# Reading an antibody interface with Cas2

Our target is the CRISPR-associated endoribonuclease Cas2 from Bacillota.

Here is its sequence: MLVLVVYDINTKFKHGEKRLLKIGQKCHSYGRRVQNSTYECIVDQSEYLKLKKAILDIIEMEVDSVRFYNLGKNYRTKIEVYGLDNGIDVDDNLIF

And here is the starting antibody Fv, its heavy and light chains each numbered sequentially: VH: QVQLQESGPGLVKPSETLSLTCTVSGFSVEFYVHHWVRQAPGKGLEWLGVIIDEDETFYNTPFTSRLTISVDTSKNQFSLKLSSVTAADTAVYYCARSKSRILEHWGQGTLVTVSS VL: EIVLTQSPDFQSVTPKEKVTITCRASQSVGFALHWYQQKPDQSPKLLIKHVDTLLSGIPSRFSGSGSGTDFTLTINSLEAEDAATYYCQQGIKRPLTFGQGTKLEIK

Every structure and every effect on binding we discuss is computed, not measured.

## The target helix and the heavy-chain loops

The light D52Y change is predicted to hurt binding. Light Asp52 forms a salt bridge with Lys53 on a target helix, and tyrosine has no negative charge to offer in its place. That is a plausible cause, but the variant cannot be placed confidently on the target, so we cannot say what the ring does. The starting design remains the running best.

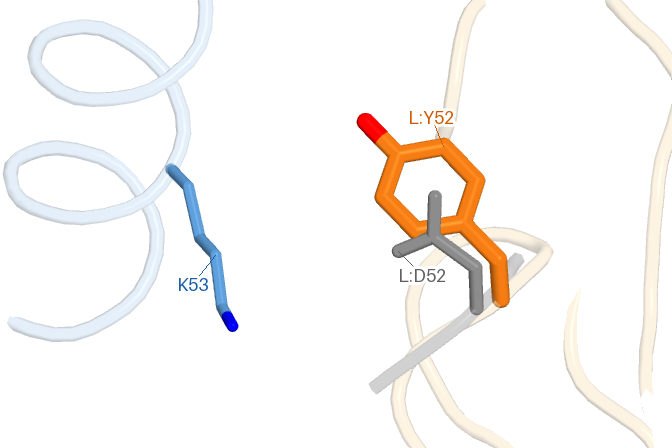
Light D52Y beside target Lys53, with the old side chain in gray, the new one in orange and the target in blue. Each close-up shows one of several predicted models, with close polar atoms joined by dashes; some don't hold up in repeat predictions, and the text doesn't count them.

The heavy K99H variant is predicted to engage the target more strongly than the running best does. Heavy Lys99 hydrogen-bonds to the backbone of target Asp57 and Ile58; histidine bonds to the backbone of target Ile59 instead. Meanwhile, heavy Val33 loses touch with target Glu60. Perhaps a less flexible hydrogen-bonding side chain suits this stretch of backbone. We carry the histidine forward.

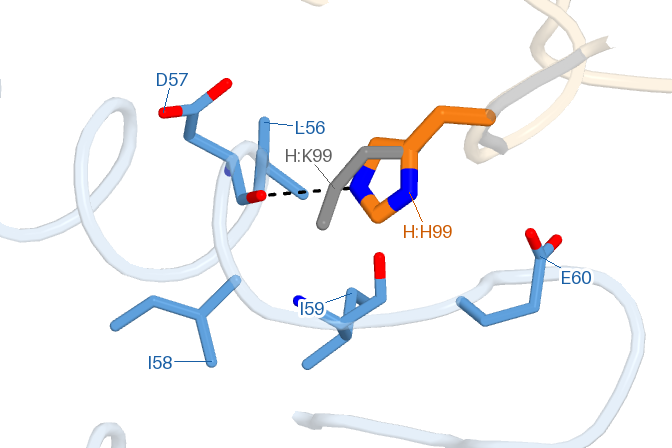
Heavy K99H beside the target stretch from Leu56 to Glu60.

As for heavy V50L + H99Y + R101K, the binder ends up binding far worse in the prediction. Beforehand, heavy Val50 grazes target Glu62, heavy His99 bonds to the target backbone, and heavy Arg101 lies against that same glutamate in a salt bridge. No reliable arrangement emerges afterwards. Lysine keeps arginine's charge but lacks its broad, flat tip, though any of these changes could be responsible.

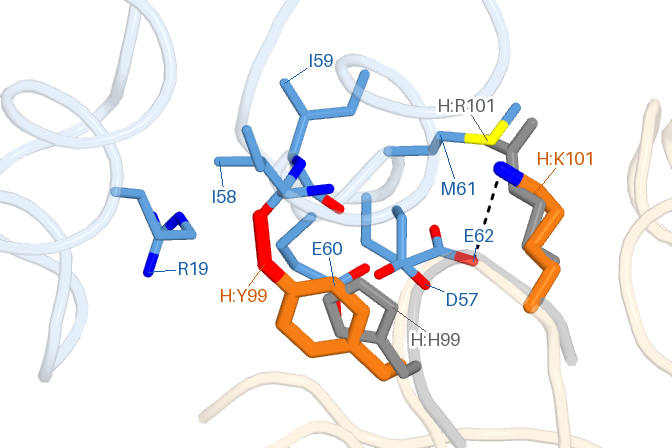
Heavy H99Y + R101K with target Arg19 and Asp57 through Glu62.

The predicted outcome of heavy E30D + heavy Y32M + light K49G is a large loss of binding. In the running best, heavy Glu30 has no steady partner, and heavy Tyr32 only brushes target Lys14 and His15. Light Lys49, a framework residue, makes a salt bridge with target Asp57. Glycine cannot do that, which makes it a suspect, but the changes come together and the resulting complex is uncertain.

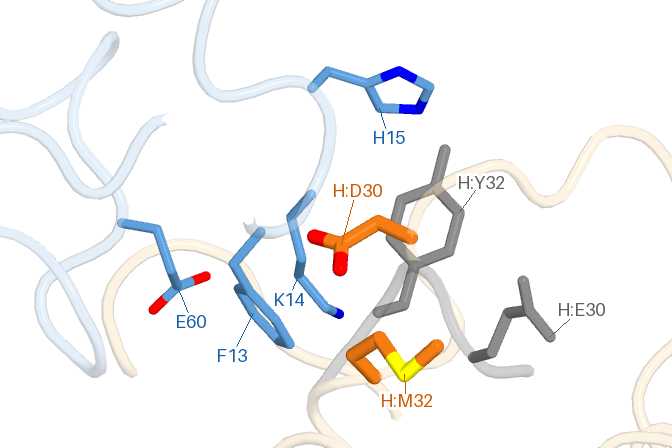
Heavy E30D + Y32M, laid onto the earlier design's pose, near target Phe13, Lys14, His15 and Glu60.

The heavy V33H change hurts predicted binding badly. Heavy Val33 rests against target Phe13 and Glu62. Valine is compact and nonpolar, while histidine is a wider, polar ring. With no trustworthy structure for the variant, we can only infer that this ring fits poorly between those neighbours.

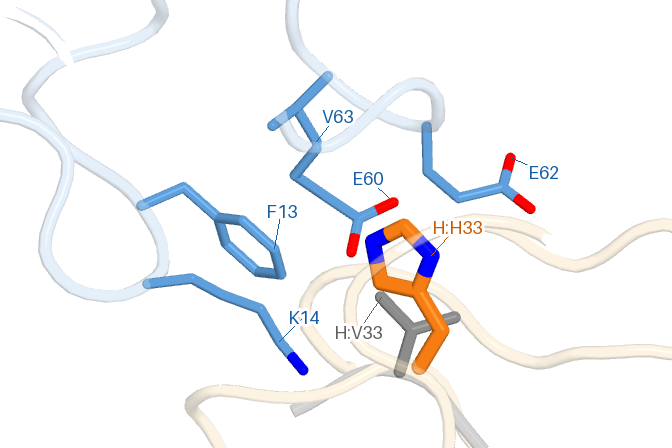
Heavy V33H, laid onto the earlier design's pose, among target Phe13, Lys14, Glu60, Glu62 and Val63.

The heavy I52R variant is expected to engage the target far less strongly than the running best does. Heavy Ile52 also sits against target Phe13 and Glu62. You might think an arginine would welcome a nearby glutamate, yet the variant finds no convincing placement. The likely lesson is that this position needs nonpolar packing more than another charge.

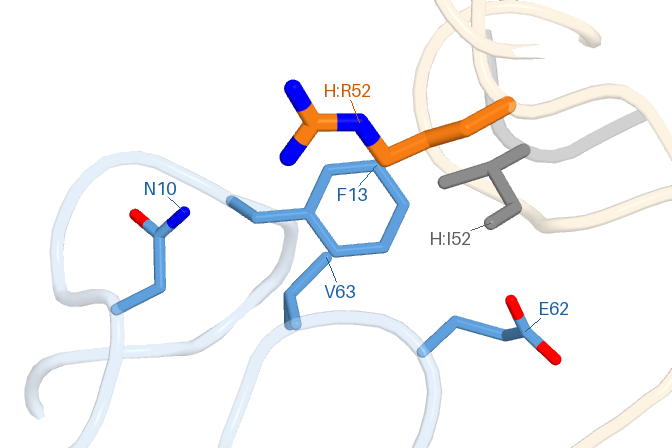
Heavy I52R with target Asn10, Phe13, Glu62 and Val63.

## The helix face and the adjoining loop

As for light F31I, the binder ends up with better predicted binding. In the running best, light Phe31 touches target Leu49 and Lys52. Isoleucine keeps both and also reaches target Lys53 and Leu56. A smaller, branched side chain apparently settles more snugly among these leucines and the hydrocarbon stems of the lysines. This variant becomes the running best.

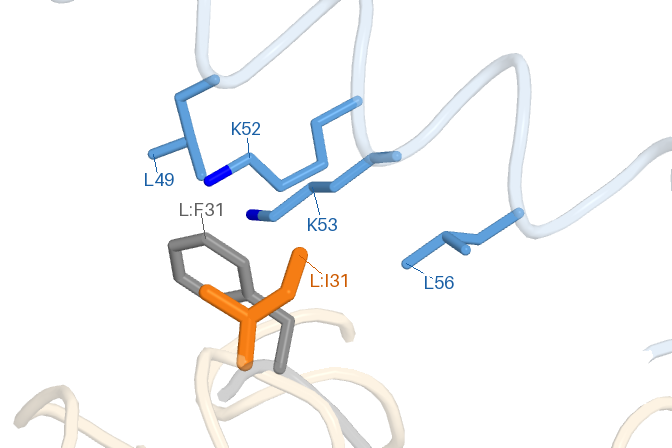
Light F31I against target Leu49, Lys52, Lys53 and Leu56.

The computed outcome of heavy H99N is a loss of binding. At this stage heavy His99 hydrogen-bonds to the backbone of target Asp57 and Ile59, and also leans on the aspartate. Asparagine merely skims those residues and target Glu60. It can form hydrogen bonds in principle, so polarity alone seems insufficient; histidine's reach and shape probably matter too.

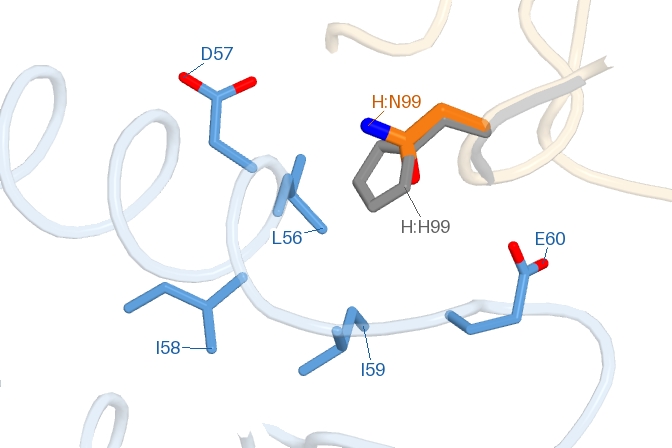
Heavy H99N alongside target Leu56 through Glu60.

Together, heavy I52L + heavy E104Y + light A32V are predicted to help binding. Heavy Leu52 preserves the packing against target Phe13 and Glu62 and adds a backbone hydrogen bond to target Lys14. The other two positions start without steady partners; now heavy Tyr104 grazes target Asp57, and light Val32 rests on target Met61, a natural nonpolar pairing.

The neighbours adjust as well. Heavy Phe31 gains a backbone hydrogen bond to target His15, heavy His99 meets target Glu60, and heavy Val33 trades target Glu62 for Phe13. We cannot divide up the credit, and all three changes go forward.

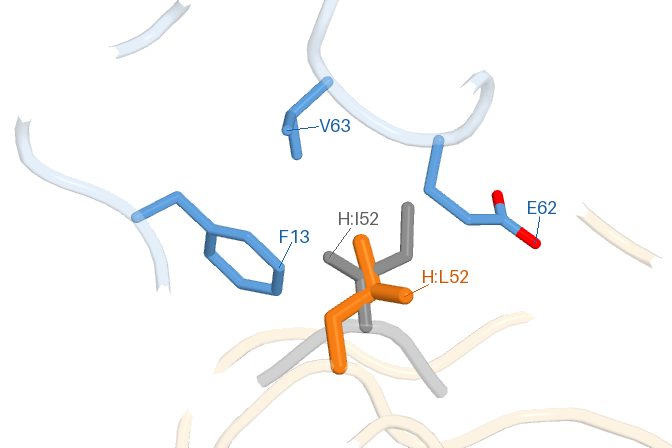
Heavy I52L with target Phe13, Glu62 and Val63.

## Salt bridges and backbone hydrogen bonds

The heavy V50I + light D52G + light R94Y variant is modelled as engaging the target far less strongly than the running best does. Heavy Ile50 makes fuller contact with target Glu62 than valine does, and light His50 picks up target Lys53. But light Gly52 gives up the salt bridge to that lysine, and light Tyr94 replaces arginine's salt bridge to target Glu62 with a hydrogen bond and packing. The added contacts seem a poor exchange for the charge pairs.

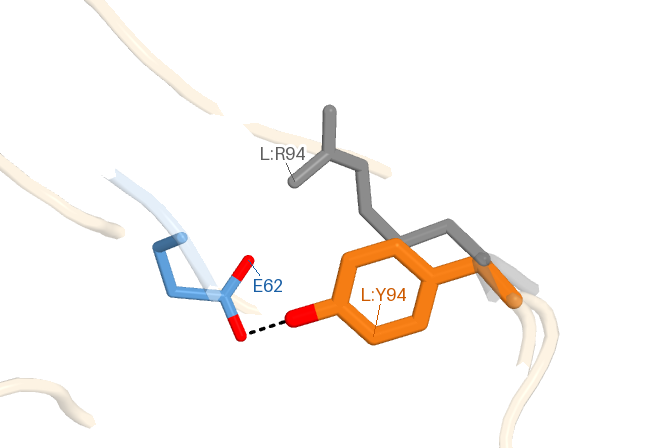
Light R94Y beside target Glu62.

As for heavy V29Y + heavy F31Q + light D52E, predicted binding ends up worse. Heavy Tyr29 loses valine's faint touch on target Lys14. Heavy Gln31 lies against that lysine but lacks the backbone bond to target His15. Light Glu52 keeps the salt bridge to target Lys53 and adds packing there.

Elsewhere, heavy His99 loses its bond to target Asp57 and its contact with target Glu60, and light His50 parts from that aspartate. Conserving one charge pair evidently does not protect the surrounding contacts.

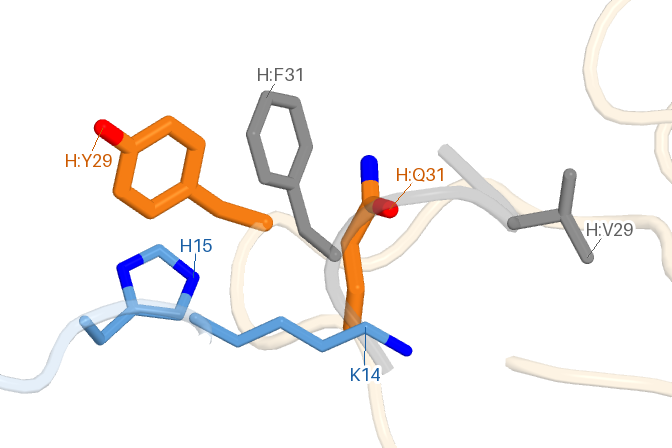
Heavy F31Q + V29Y near target Lys14 and His15.

The expected outcome of heavy Y32W + heavy H99Y + light D52Q is a large loss of binding. Heavy Trp32 retains tyrosine's backbone bond to target Lys14. Heavy Tyr99 lies against target Ile58 and Ile59 and bonds to the backbone of the former, replacing histidine's bonds to target Asp57 and Ile59. Light Gln52 touches target Lys53 without a salt bridge, and heavy Phe31 loses its bond to target His15. Both the shifted hydrogen bonds and the missing charge may contribute.

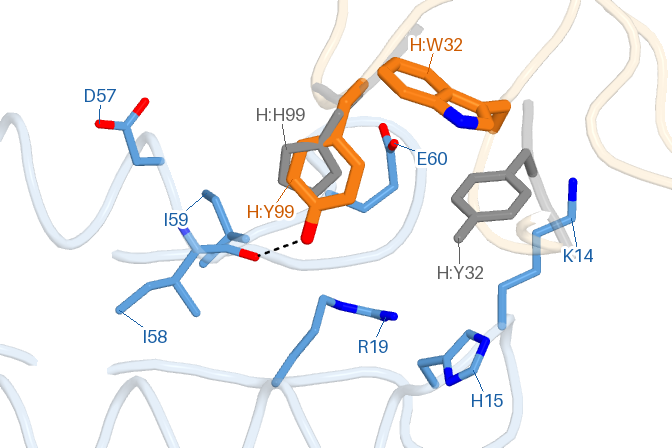
Heavy H99Y + Y32W with target Lys14, His15, Arg19 and Asp57 through Glu60.

The heavy V50Y + heavy Y104W + light R94S changes sharply hurt computed binding. Heavy Tyr50 presses on target Glu62, but light Ser94 cannot replace arginine's salt bridge to it, and heavy Trp104 loses the faint contact with target Asp57. Heavy Glu30 and Tyr32 also lose their backbone bonds to target Lys14, and heavy Val33 leaves target Phe13. New contacts from heavy Phe31, His99 and Ser100 do not compensate. Again, removing light Arg94 accompanies a large loss, although neither variant isolates it.

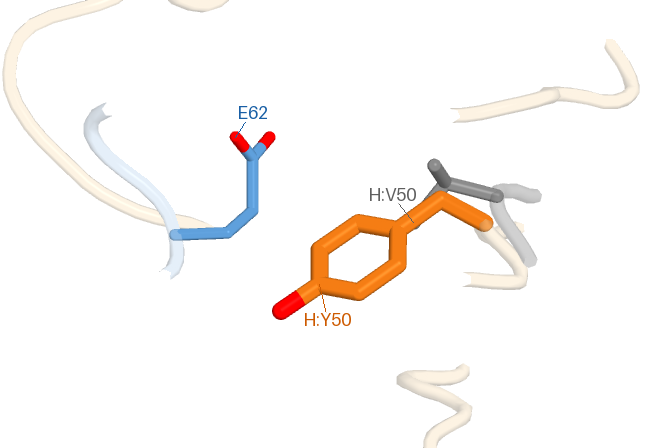
Heavy V50Y beside target Glu62.

The heavy H99V variant is predicted to hold the target far less strongly than the running best does. Valine's side chain cannot hydrogen-bond, so the links to the backbone of target Asp57 and Ile59 vanish, leaving a glancing contact with target Glu60. Heavy Phe31 also loses its bond to target His15. Because this is a single change, it makes a clear case for the histidine.

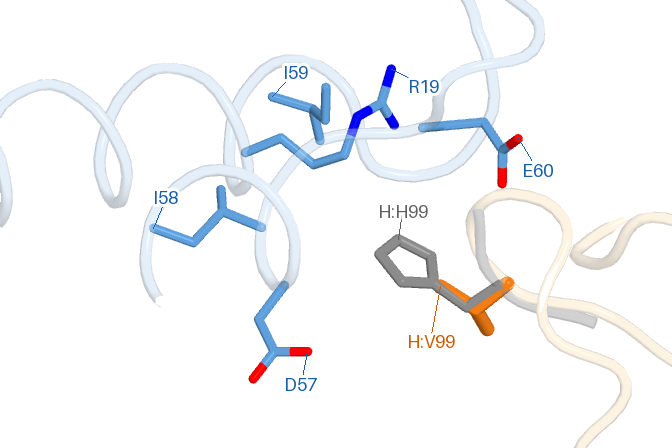
Heavy H99V with target Arg19 and Asp57 through Glu60.

## Around CDR-H1 and CDR-L3

As for heavy E30D + F31T + Y32S, the binder is predicted to bind about as well as before. The original residues all use backbone hydrogen bonds to reach target Lys14 or His15. Heavy Ser32 keeps its bond to the lysine, while heavy Asp30 and Thr31 make only faint contact. These side chains appear replaceable, though the contacts do not explain why the lost bonds cost so little. The running best stays as it is.

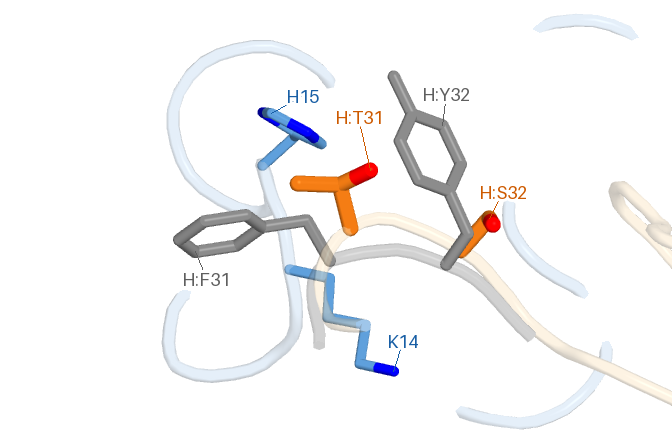
Heavy F31T + Y32S near target Lys14 and His15.

The modelled outcome of heavy F31D + heavy V33I + light G30L is a gain in binding. Heavy Asp31 keeps the backbone bond to target His15. Where heavy Val33 touches only target Phe13, isoleucine also reaches target Glu60 and Glu62. Light position 30 has no steady contact before or after, and light Ile31 lets go of target Leu49. Fuller packing by heavy Ile33 is an attractive explanation, but an acid near target Lys14 could help too. We keep all three.

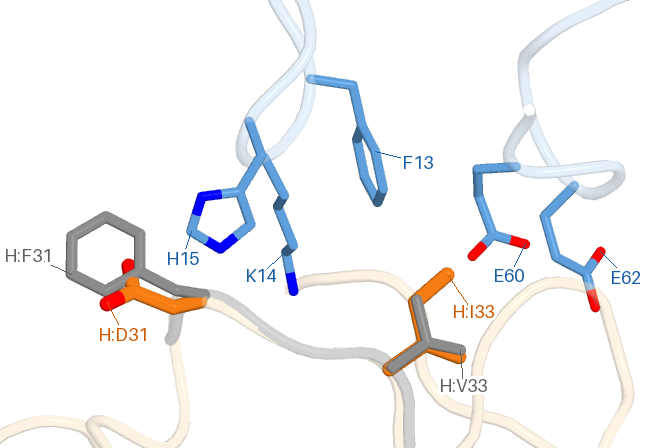
Heavy V33I + F31D among target Phe13, Lys14, His15, Glu60 and Glu62.

The heavy I33E change is predicted to hurt binding severely. Glutamate still touches target Phe13 and Glu60 and even gains a salt bridge to target Lys14. However, it puts a negative charge beside target Glu60 and loses the packing on target Glu62, while heavy Asp31 loses its bond to target His15. Repulsion and poorer packing probably outweigh the new pair.

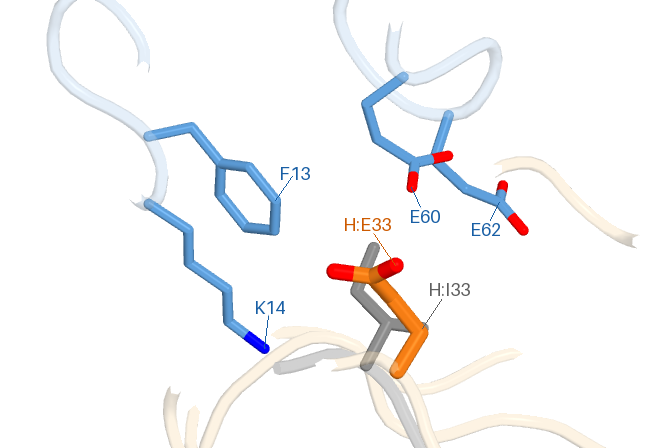
Heavy I33E among target Phe13, Lys14, Glu60 and Glu62.

The light G91L variant is computed to engage the target less strongly than the running best does. Glycine and leucine both just brush target Met61, and light His50 gains contact with target Lys53. These contacts do not explain the loss. Leucine may crowd the antibody's own loops, but that is a guess. We keep the glycine.

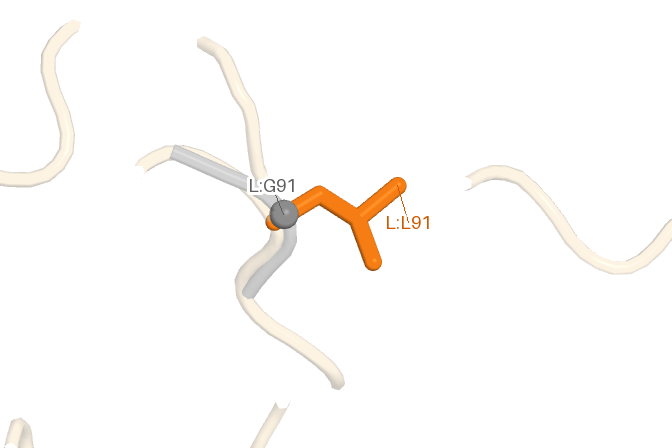
Light G91L, with no target residue close enough to be drawn.

## The whole interface

The best design overall carries heavy F31D + V33I + I52L + K99H + E104Y and light G30L + F31I + A32V. Its predicted binding is far better than that of the starting design, and its interface is modelled with confidence.

Here is its sequence: VH: QVQLQESGPGLVKPSETLSLTCTVSGFSVEDYIHHWVRQAPGKGLEWLGVILDEDETFYNTPFTSRLTISVDTSKNQFSLKLSSVTAADTAVYYCARSHSRILYHWGQGTLVTVSS VL: EIVLTQSPDFQSVTPKEKVTITCRASQSVLIVLHWYQQKPDQSPKLLIKHVDTLLSGIPSRFSGSGSGTDFTLTINSLEAEDAATYYCQQGIKRPLTFGQGTKLEIK

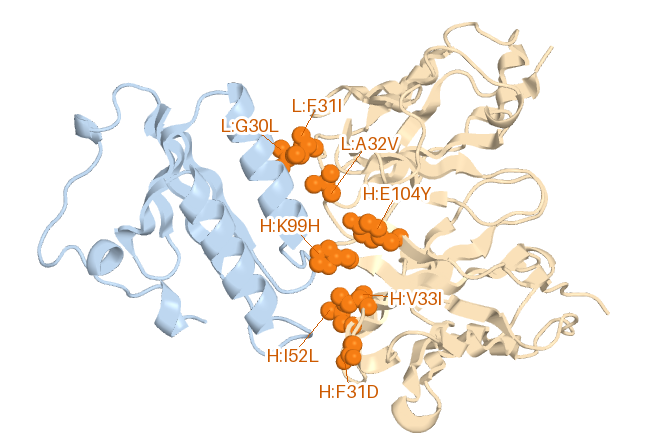
The whole final complex, with the target in pale blue, the binder in pale orange and side chains that differ from the start as orange spheres.

So what does Cas2 want from a binder? Along the target backbone from Asp57 to Met61, the predictions favor well-placed hydrogen bonds. Histidine at heavy 99 does better than lysine, asparagine or valine, and heavy Ser100, never varied here, bonds alongside it.

They favor medium-sized, branched, nonpolar side chains for packing: isoleucine at light 31 on the helix, isoleucine at heavy 33 and leucine at heavy 52 against target Phe13 and Glu62, and valine at light 32 on target Met61. Only the first of these is introduced on its own. Heavy positions 30 to 32 work through their backbone and seem more tolerant.

They also favor keeping the charge pairs: light Asp52 with target Lys53, light Lys49 with target Asp57, and both heavy Arg101 and light Arg94 with target Glu62, although most of that evidence comes from combined changes. And they argue against trading those pairs for extra packing, putting histidine or glutamate at heavy 33 or arginine at heavy 52, and replacing light Gly91 with a bulky leucine.